Engineer: What surface of the target does the binder cover?

Analyst: A helix and its neighbouring strands on a methyltransferase type 12 domain-containing protein from Gemmatimonadaceae. The patch is largely hydrophobic, with arginines at its edge. All structures and outcomes here are computed, not measured: each effect comes from comparing predicted interfaces.

Engineer: The target sequence is MESQTQSQAQSRMQPHEAAALVMGVARRGDAAIPGMPRWADLGAGHGTFTEALAMLLGQGARVHAIDRDVAAYAALLALAGRRPSGAVIVPQLADFADARAWDTLGLRDLDGVLLANALHFVPASQQAVVLARIATSLRPGGALVLVEYEGRAPSPWVPHPVSQARLQAIVPDGWGRPRTVGACGSMFGGSIYAAEIRRPSDVAPEAPQEVEQEESS

The starting binder, our first reference, is MDLDFSDFTDEELANMVRVLRLIIEKAGGEARERAKAFARAIRRLFPDFDGDPDDAEALEEFLRERA

Modelled complex:
Amino acid sequence: MESQTQSQAQSRMQPHEAAALVMGVARRGDAAIPGMPRWADLGAGHGTFTEALAMLLGQGARVHAIDRDVAAYAALLALAGRRPSGAVIVPQLADFADARAWDTLGLRDLDGVLLANALHFVPASQQAVVLARIATSLRPGGALVLVEYEGRAPSPWVPHPVSQARLQAIVPDGWGRPRTVGACGSMFGGSIYAAEIRRPSDVAPEAPQEVEQEESS
Amino acid sequence: MDLDFSDFTDEELANMVRVLRLIIEKAGGEARERAKAFARAIRRLFPDFDGDPDDAEALEEFLRERA
């Protein structure tokens, strides 16, 4: 059925509200460094959070807006043509949960990845594997940001809920605890939370780079 | 509508045109007409493109050769 195409009708969040929900991420980290921050918005839909990222990151940013739905892609292309906040929005038609599609995207060394209302469409048994794969596209210190429902039972619009407790259980190995960076009420009951998980930064090594060339096992 | 695709790489534009080709081929009505309008907006960036104006496949190939 068309359960996925109706998720936007359930949430009427505006881009400025989406930006407020996740702005704690942009205030910390490398988004303020001179250069061209690179982010991906996975399951971008019609672009509410894509536009929010553009507002937070500003001119010089590149945001890969990825969705498998053709109607969403068309909306993202229209958004890209408008150059919101001077950012470059790169729409891409792909299923981020498919390993081959992900590899074809070739995204690496990203400053951040946003999964807003997206991970709950991945079957629960695959959520940890999908997060681990996405995590390898981030640079050390990069941010994985999720926007999900708390207190929401499974439904066609949220088939595989990702509570804060669930998120803690599927965090990639070696990463710290998720940090809640925002929350707001949901018009459908419960609440919406935004959480950040950072890829561990490189340890500043004491030894020279060429000292111990370890063969991978 | 005033669409600005000027800051995209040739490879990014080629990938967009590829998706637009698929929409034009498989969709009807408003979705198809919107996709054609986007492709025309991209084509306008390249006055030296001398292929058939309606041939999105030729436009994609032109862009990939530039990349």

Round one is Asp7→Trp, in the binder's opening loop. The aspartate forms a salt bridge with target Arg83 and a backbone hydrogen bond to target Arg62. What happens?

Analyst: Computed binding goes down. Tryptophan still rests on Arg83, but both polar links disappear, as does binder Asp4's salt bridge to Arg83. A neutral ring probably cannot replace an acid beside this arginine.

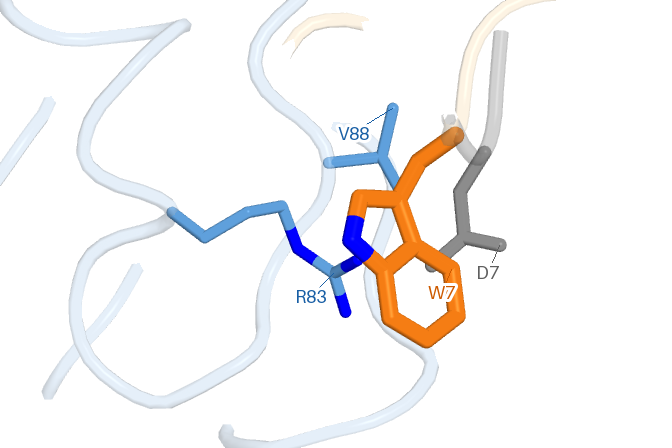
Asp7→Trp near Arg83 and Val88, with the old side chain gray, the new one orange and target residues blue. In every panel, a dashed line is a polar contact in that particular model; a bond that most other predictions lack is treated as absent in the text.

Engineer: Next is Asp4→Glu. This loop aspartate pairs with target Arg83 and makes a backbone hydrogen bond with target Gly81.

Analyst: That is a poorer predicted binder. The pose shifts, and glutamate touches Arg83 without either bond, while binder Phe5 loses target Leu77 and Ala80. The charge is the same, so side-chain length seems to matter.

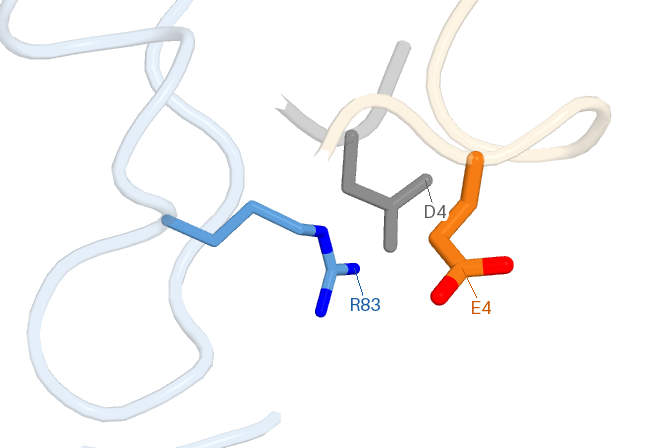
Asp4→Glu beside target Arg83, with the old binder overlaid on the new pose.

Engineer: What about Phe5→Tyr? The loop phenylalanine lies against target Leu77, Ala80 and Gly81.

Analyst: Computed binding goes up, and this becomes the reference. Tyrosine keeps those contacts and hydrogen-bonds to the backbone of Leu77, while binder Phe38 gains target Ala74. The hydroxyl likely adds a polar anchor without disturbing the ring's fit.

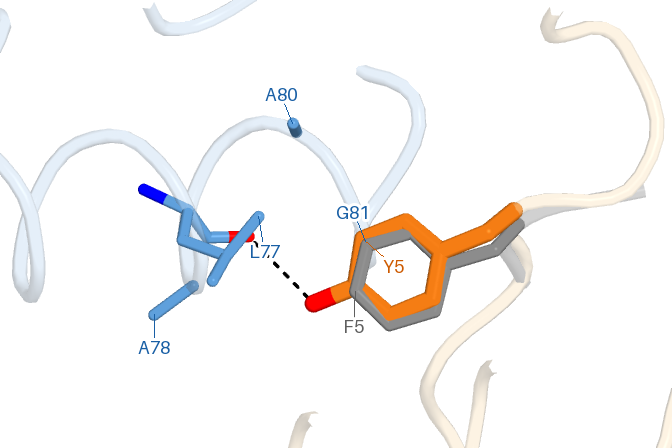
Phe5→Tyr with target Leu77, Ala78, Ala80 and Gly81.

Engineer: Now Phe8→Leu/Leu20→Phe. Loop residue Phe8 covers target strand residues Val88, Ile89 and Val90; Leu20, in the first helix, meets target Leu77.

Analyst: The pair makes a poorer predicted binder. Leu8 misses Ile89, and although Phe20 touches Leu77, binder Tyr5 and Met16 no longer pack there. The smaller residue may cover too little, or the larger may crowd its neighbours; their effects cannot be separated.

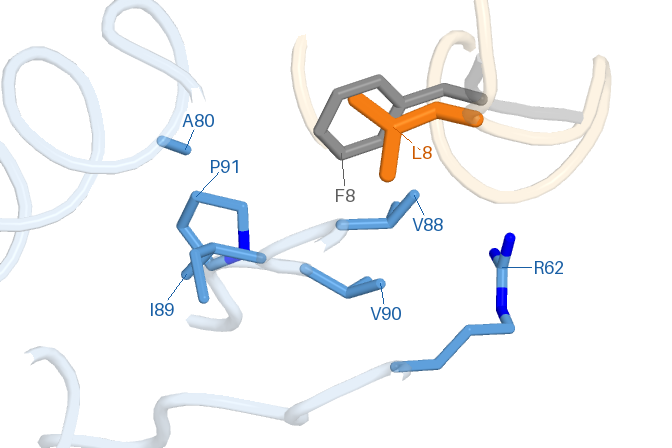
Phe8→Leu among target Arg62, Ala80, Val88, Ile89, Val90 and Pro91.

Engineer: And Arg34→Glu, in the second helix? The arginine only grazes target Ala74 and Ala78.

Analyst: Computed binding is essentially unchanged, so the reference stays. Glutamate just brushes Ala74. With so little contact and no charged partner, this position appears indifferent to the charge reversal.

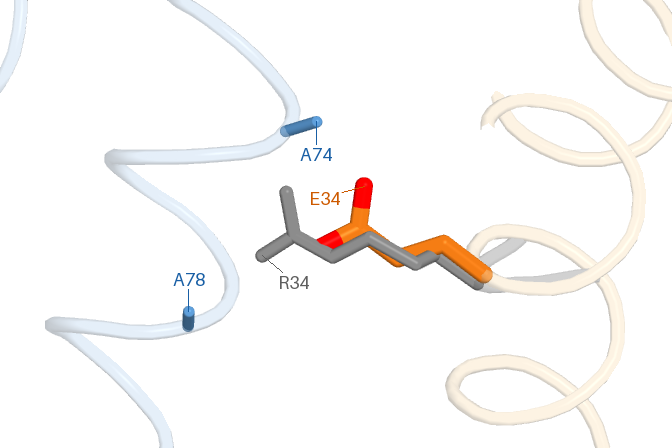
Arg34→Glu near target Ala74 and Ala78.

Engineer: Then comes Glu12→Ile. This first-helix glutamate makes a salt bridge with target Arg62 and leans on target Val90.

Analyst: Computed binding goes down sharply. The binder has no reliable placement, so I cannot describe new contacts. Isoleucine cannot pair with an arginine, which is a plausible cause.

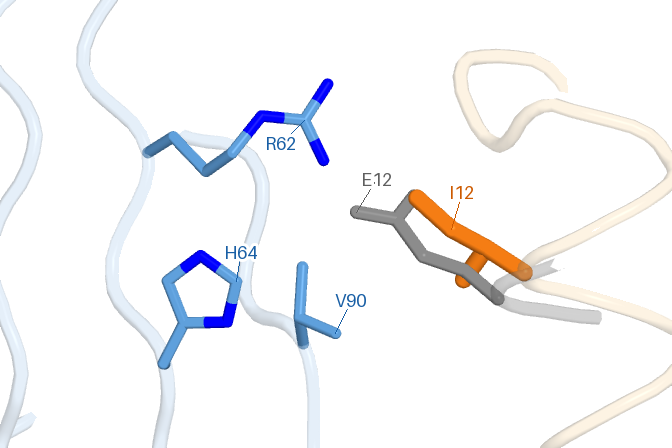
Glu12→Ile with target Arg62, His64 and Val90.

Engineer: How does Met16→Ile fare? In the reference, this first-helix methionine contacts target Leu77.

Analyst: It gives a better predicted binder and is carried forward. Isoleucine keeps the Leu77 contact, and binder Phe8 gains target Pro91. A shorter, less flexible hydrophobic side chain may let the surrounding residues settle more snugly.

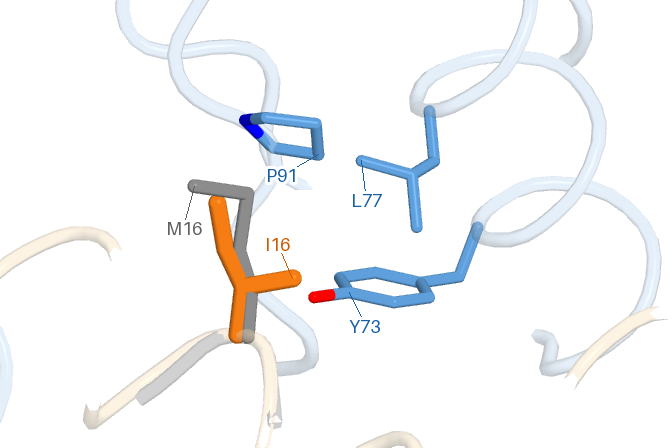
Met16→Ile with target Tyr73, Leu77 and Pro91.

Engineer: Take Asp7→Gly/Phe38→Leu. Asp7 links to both target arginines, and Phe38, in the second helix, spans target Ala74, Leu77 and Ala78.

Analyst: This is a much poorer predicted binder. Glycine retains the backbone bond to Arg62 but loses Arg83, and leucine reaches only Leu77. Losing the salt bridge and shrinking the hydrophobic cover could both contribute.

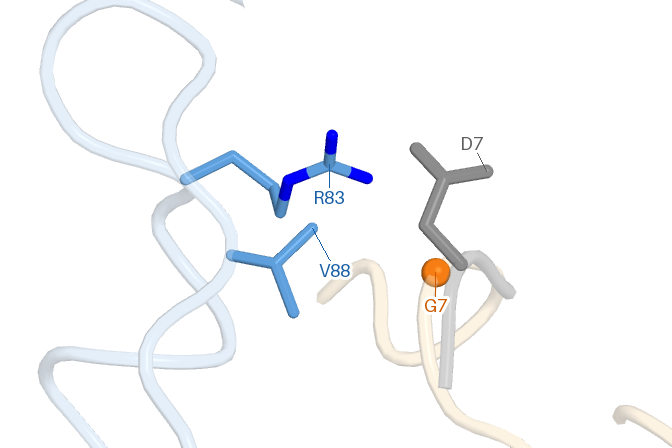
Asp7→Gly near target Arg83 and Val88.

Engineer: What does Val19→Met do? The valine sits in the first helix, against target Tyr73 and Leu93.

Analyst: Computed binding goes down a long way. Methionine touches the same two residues, so the contacts don't explain it. Perhaps the space suits a compact side chain better than a long one.

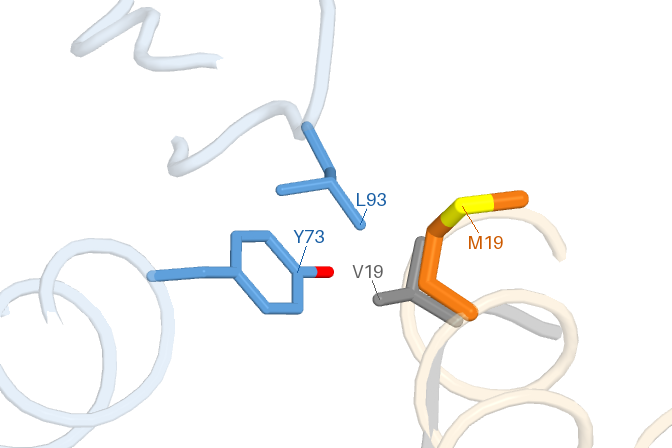
Val19→Met with target Tyr73 and Leu93.

Engineer: Next, Leu20→Tyr alone, replacing the leucine that meets target Leu77.

Analyst: The result is a far poorer predicted binder. Tyrosine finds no lasting contact with the target, and binder Phe38 loses target Ala74 and Ala78, despite gains elsewhere. The bulky ring probably disrupts the packing around Leu77.

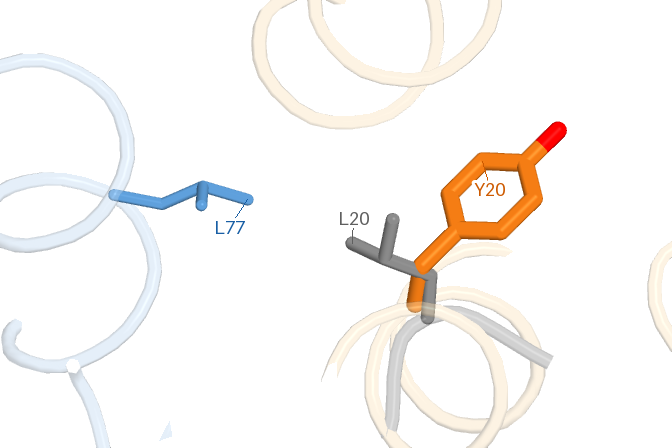
Leu20→Tyr near target Leu77.

Engineer: Consider Glu12→Ala/Phe38→Ser. Glu12 holds target Arg62 and Val90, while Phe38 covers target Ala74, Leu77 and Ala78.

Analyst: Computed binding goes down steeply. The binder adopts a different pose, with Ala12 against target Ala26 and Ser38 making no consistent contact. Removing a salt bridge and an aromatic contact together may leave too little to hold the original arrangement.

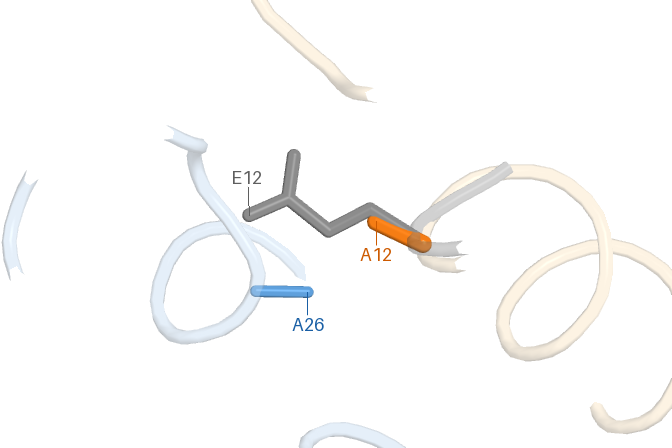
Ala12 from Glu12→Ala beside target Ala26, with the old binder overlaid on the new pose.

Engineer: Now Ala27→Gln/Ala31→Leu, in the loop after the first helix and in the second helix. Neither alanine has a regular contact with the target.

Analyst: Together they make a better predicted binder, which becomes the reference. Leu31 reaches target Val70 and Ala71, and Gln27 skims Val70. Extending the interface along the target helix likely helps, though neither edit is tested alone against the alanine version.

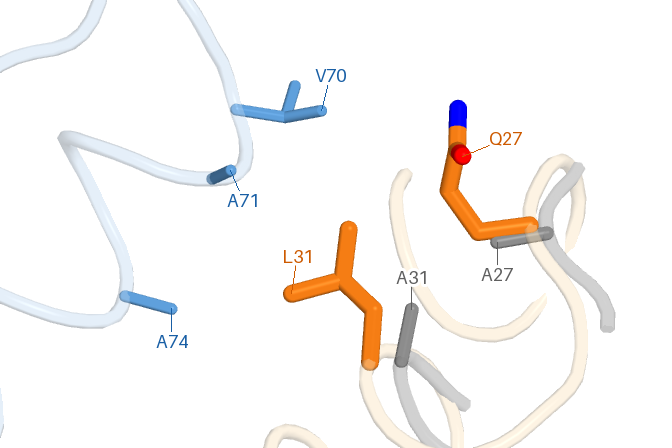
Ala27→Gln/Ala31→Leu with target Val70, Ala71 and Ala74.

Engineer: What about Gln27→His, given the glutamine's light touch on target Val70?

Analyst: Computed binding holds about level, and Gln27 stays. Histidine sits more fully against Val70, but that extra contact at the rim apparently adds little.

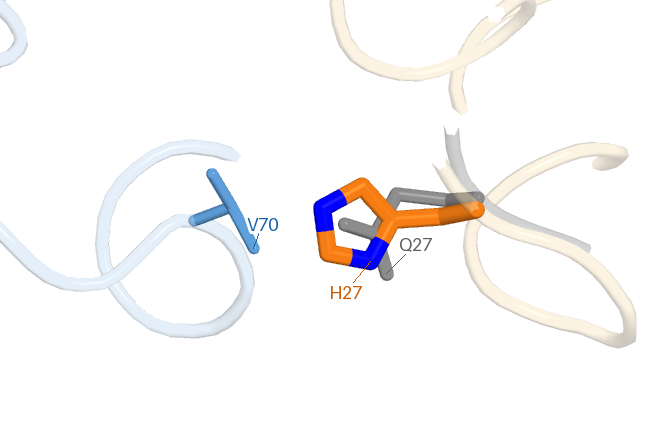
Gln27→His beside target Val70.

Engineer: And Ile16→Val? The isoleucine rests on target Leu77.

Analyst: It is about as good a predicted binder, so the reference keeps isoleucine. Valine also reaches Leu77. Both are compact and branched near the backbone, which may be what distinguishes them from methionine here.

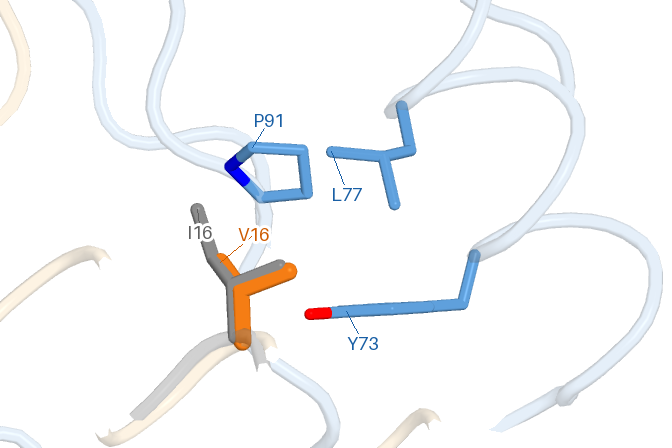
Ile16→Val with target Tyr73, Leu77 and Pro91.

Engineer: Then Glu12→Leu, at the glutamate that pairs with target Arg62 and contacts target Val90.

Analyst: Computed binding goes down by a wide margin. Leucine keeps Val90, but the salt bridge is gone, along with binder Asp7's backbone bond to Arg62. Binder Tyr5 and Phe8 also lose target Ala80 and Val88, respectively. The charge pair seems to help hold the opening loop in place.

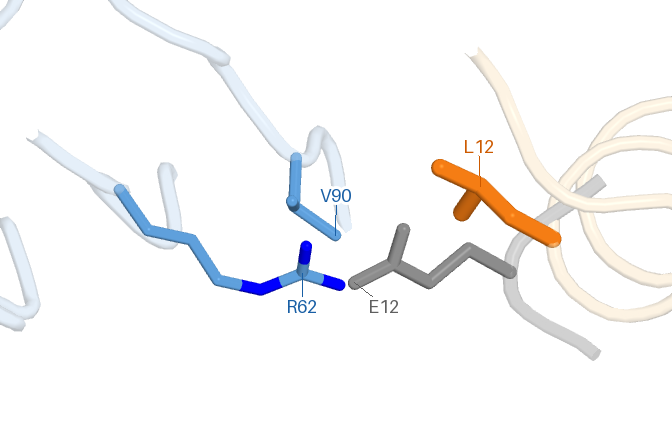
Glu12→Leu with target Arg62 and Val90.

Engineer: How about Tyr5→Trp? The tyrosine hydrogen-bonds to the backbone of target Leu77 and nestles against that residue, Ala80 and Gly81.

Analyst: Tryptophan makes a poorer predicted binder. It retains only the packing on Leu77, and binder Asp7, Phe8 and Phe38 each lose some contact. The double ring lacks the hydroxyl and is probably too wide for this spot.

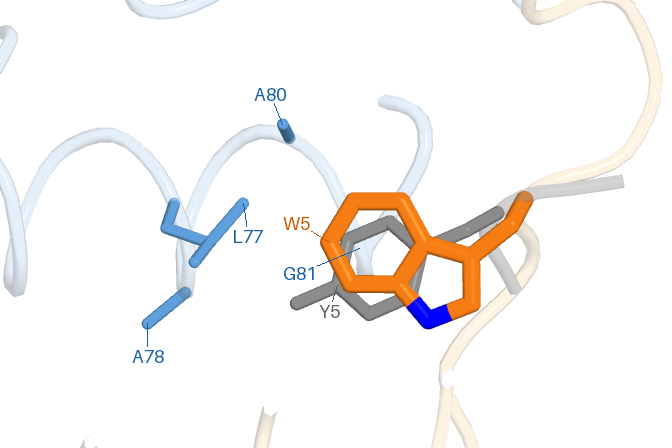
Tyr5→Trp with target Leu77, Ala78, Ala80 and Gly81.

Engineer: Next is Glu12→Val, again replacing the partner of target Arg62 and Val90.

Analyst: Computed binding goes down heavily, and no dependable pose emerges. Valine, isoleucine and leucine differ in shape but all fare badly here, which points to the missing negative charge.

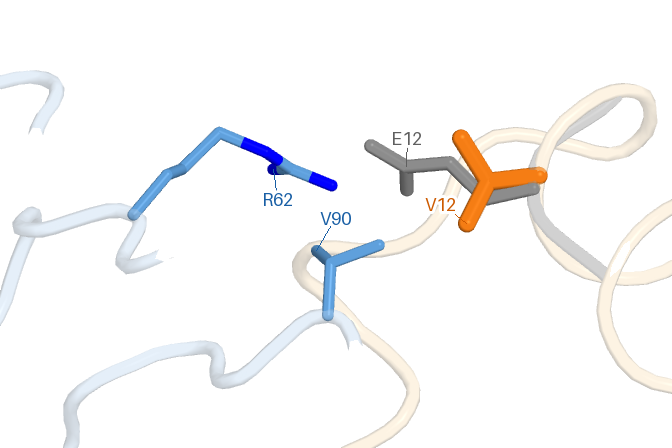
Glu12→Val near target Arg62 and Val90, with the variant overlaid on the earlier design's pose.

Engineer: And Phe8→Trp/Glu12→Ile? Phe8 now lies across target Val88, Val90 and Pro91, and Glu12 still bridges to target Arg62.

Analyst: That is a much poorer predicted binder, with its placement uncertain. Glu12→Ile alone had a similar effect on an earlier reference, so it could account for this, and we learn little about tryptophan at position 8.

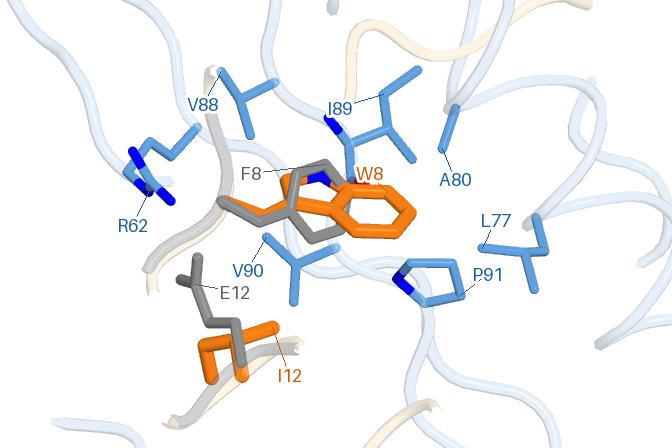
Phe8→Trp/Glu12→Ile near target Arg62, Val88, Val90 and Pro91, with the variant overlaid on the earlier design's pose.

Engineer: Which design comes out best overall?

Analyst: The one carrying Phe5→Tyr/Met16→Ile/Ala27→Gln/Ala31→Leu. It is a far better predicted binder than the start, and its modelled interface is well defined.

Its sequence is MDLDYSDFTDEELANIVRVLRLIIEKQGGELRERAKAFARAIRRLFPDFDGDPDDAEALEEFLRERA

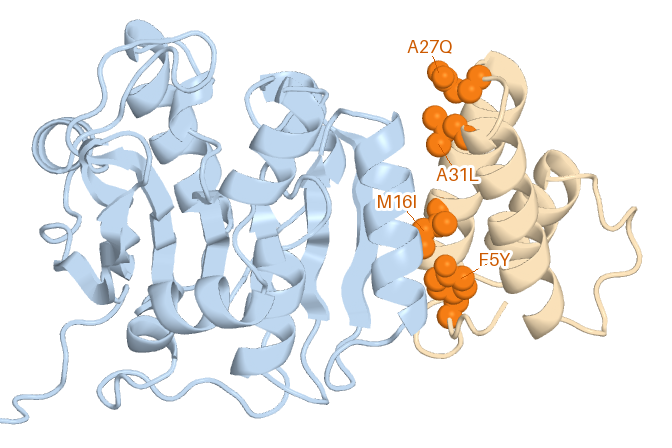
The final complex, with the target pale blue, the binder pale orange and side chains that differ from the start as orange spheres.

Engineer: So what does this target want from a binder?

Analyst: The predictions favor acids facing its arginines: binder Glu12 for target Arg62, and binder Asp4 and Asp7 for target Arg83. At binder position 5 they favor tyrosine, whose ring fits against the target helix while its hydroxyl reaches the backbone.

The rest of the interface favors closely sized hydrophobic residues. Binder Ile16 or Val16, together with Leu20, meets target Leu77, and binder Val19 meets target Tyr73 and Leu93. Binder Phe8 covers the strand and Phe38 the helix, though both were changed only in paired edits. Binder Leu31, introduced with Gln27, extends the cover beside Ile23 at target Val70. Positions 27 and 34 tolerate the single swaps tried.

The predictions argue against hydrophobic replacements for Glu12, a longer acid at position 4, tryptophan at 5 or 7, methionine at 19 and tyrosine at 20. Staying in contact is not enough: the favored side chains also preserve the charge pairs and their neighbours' fit.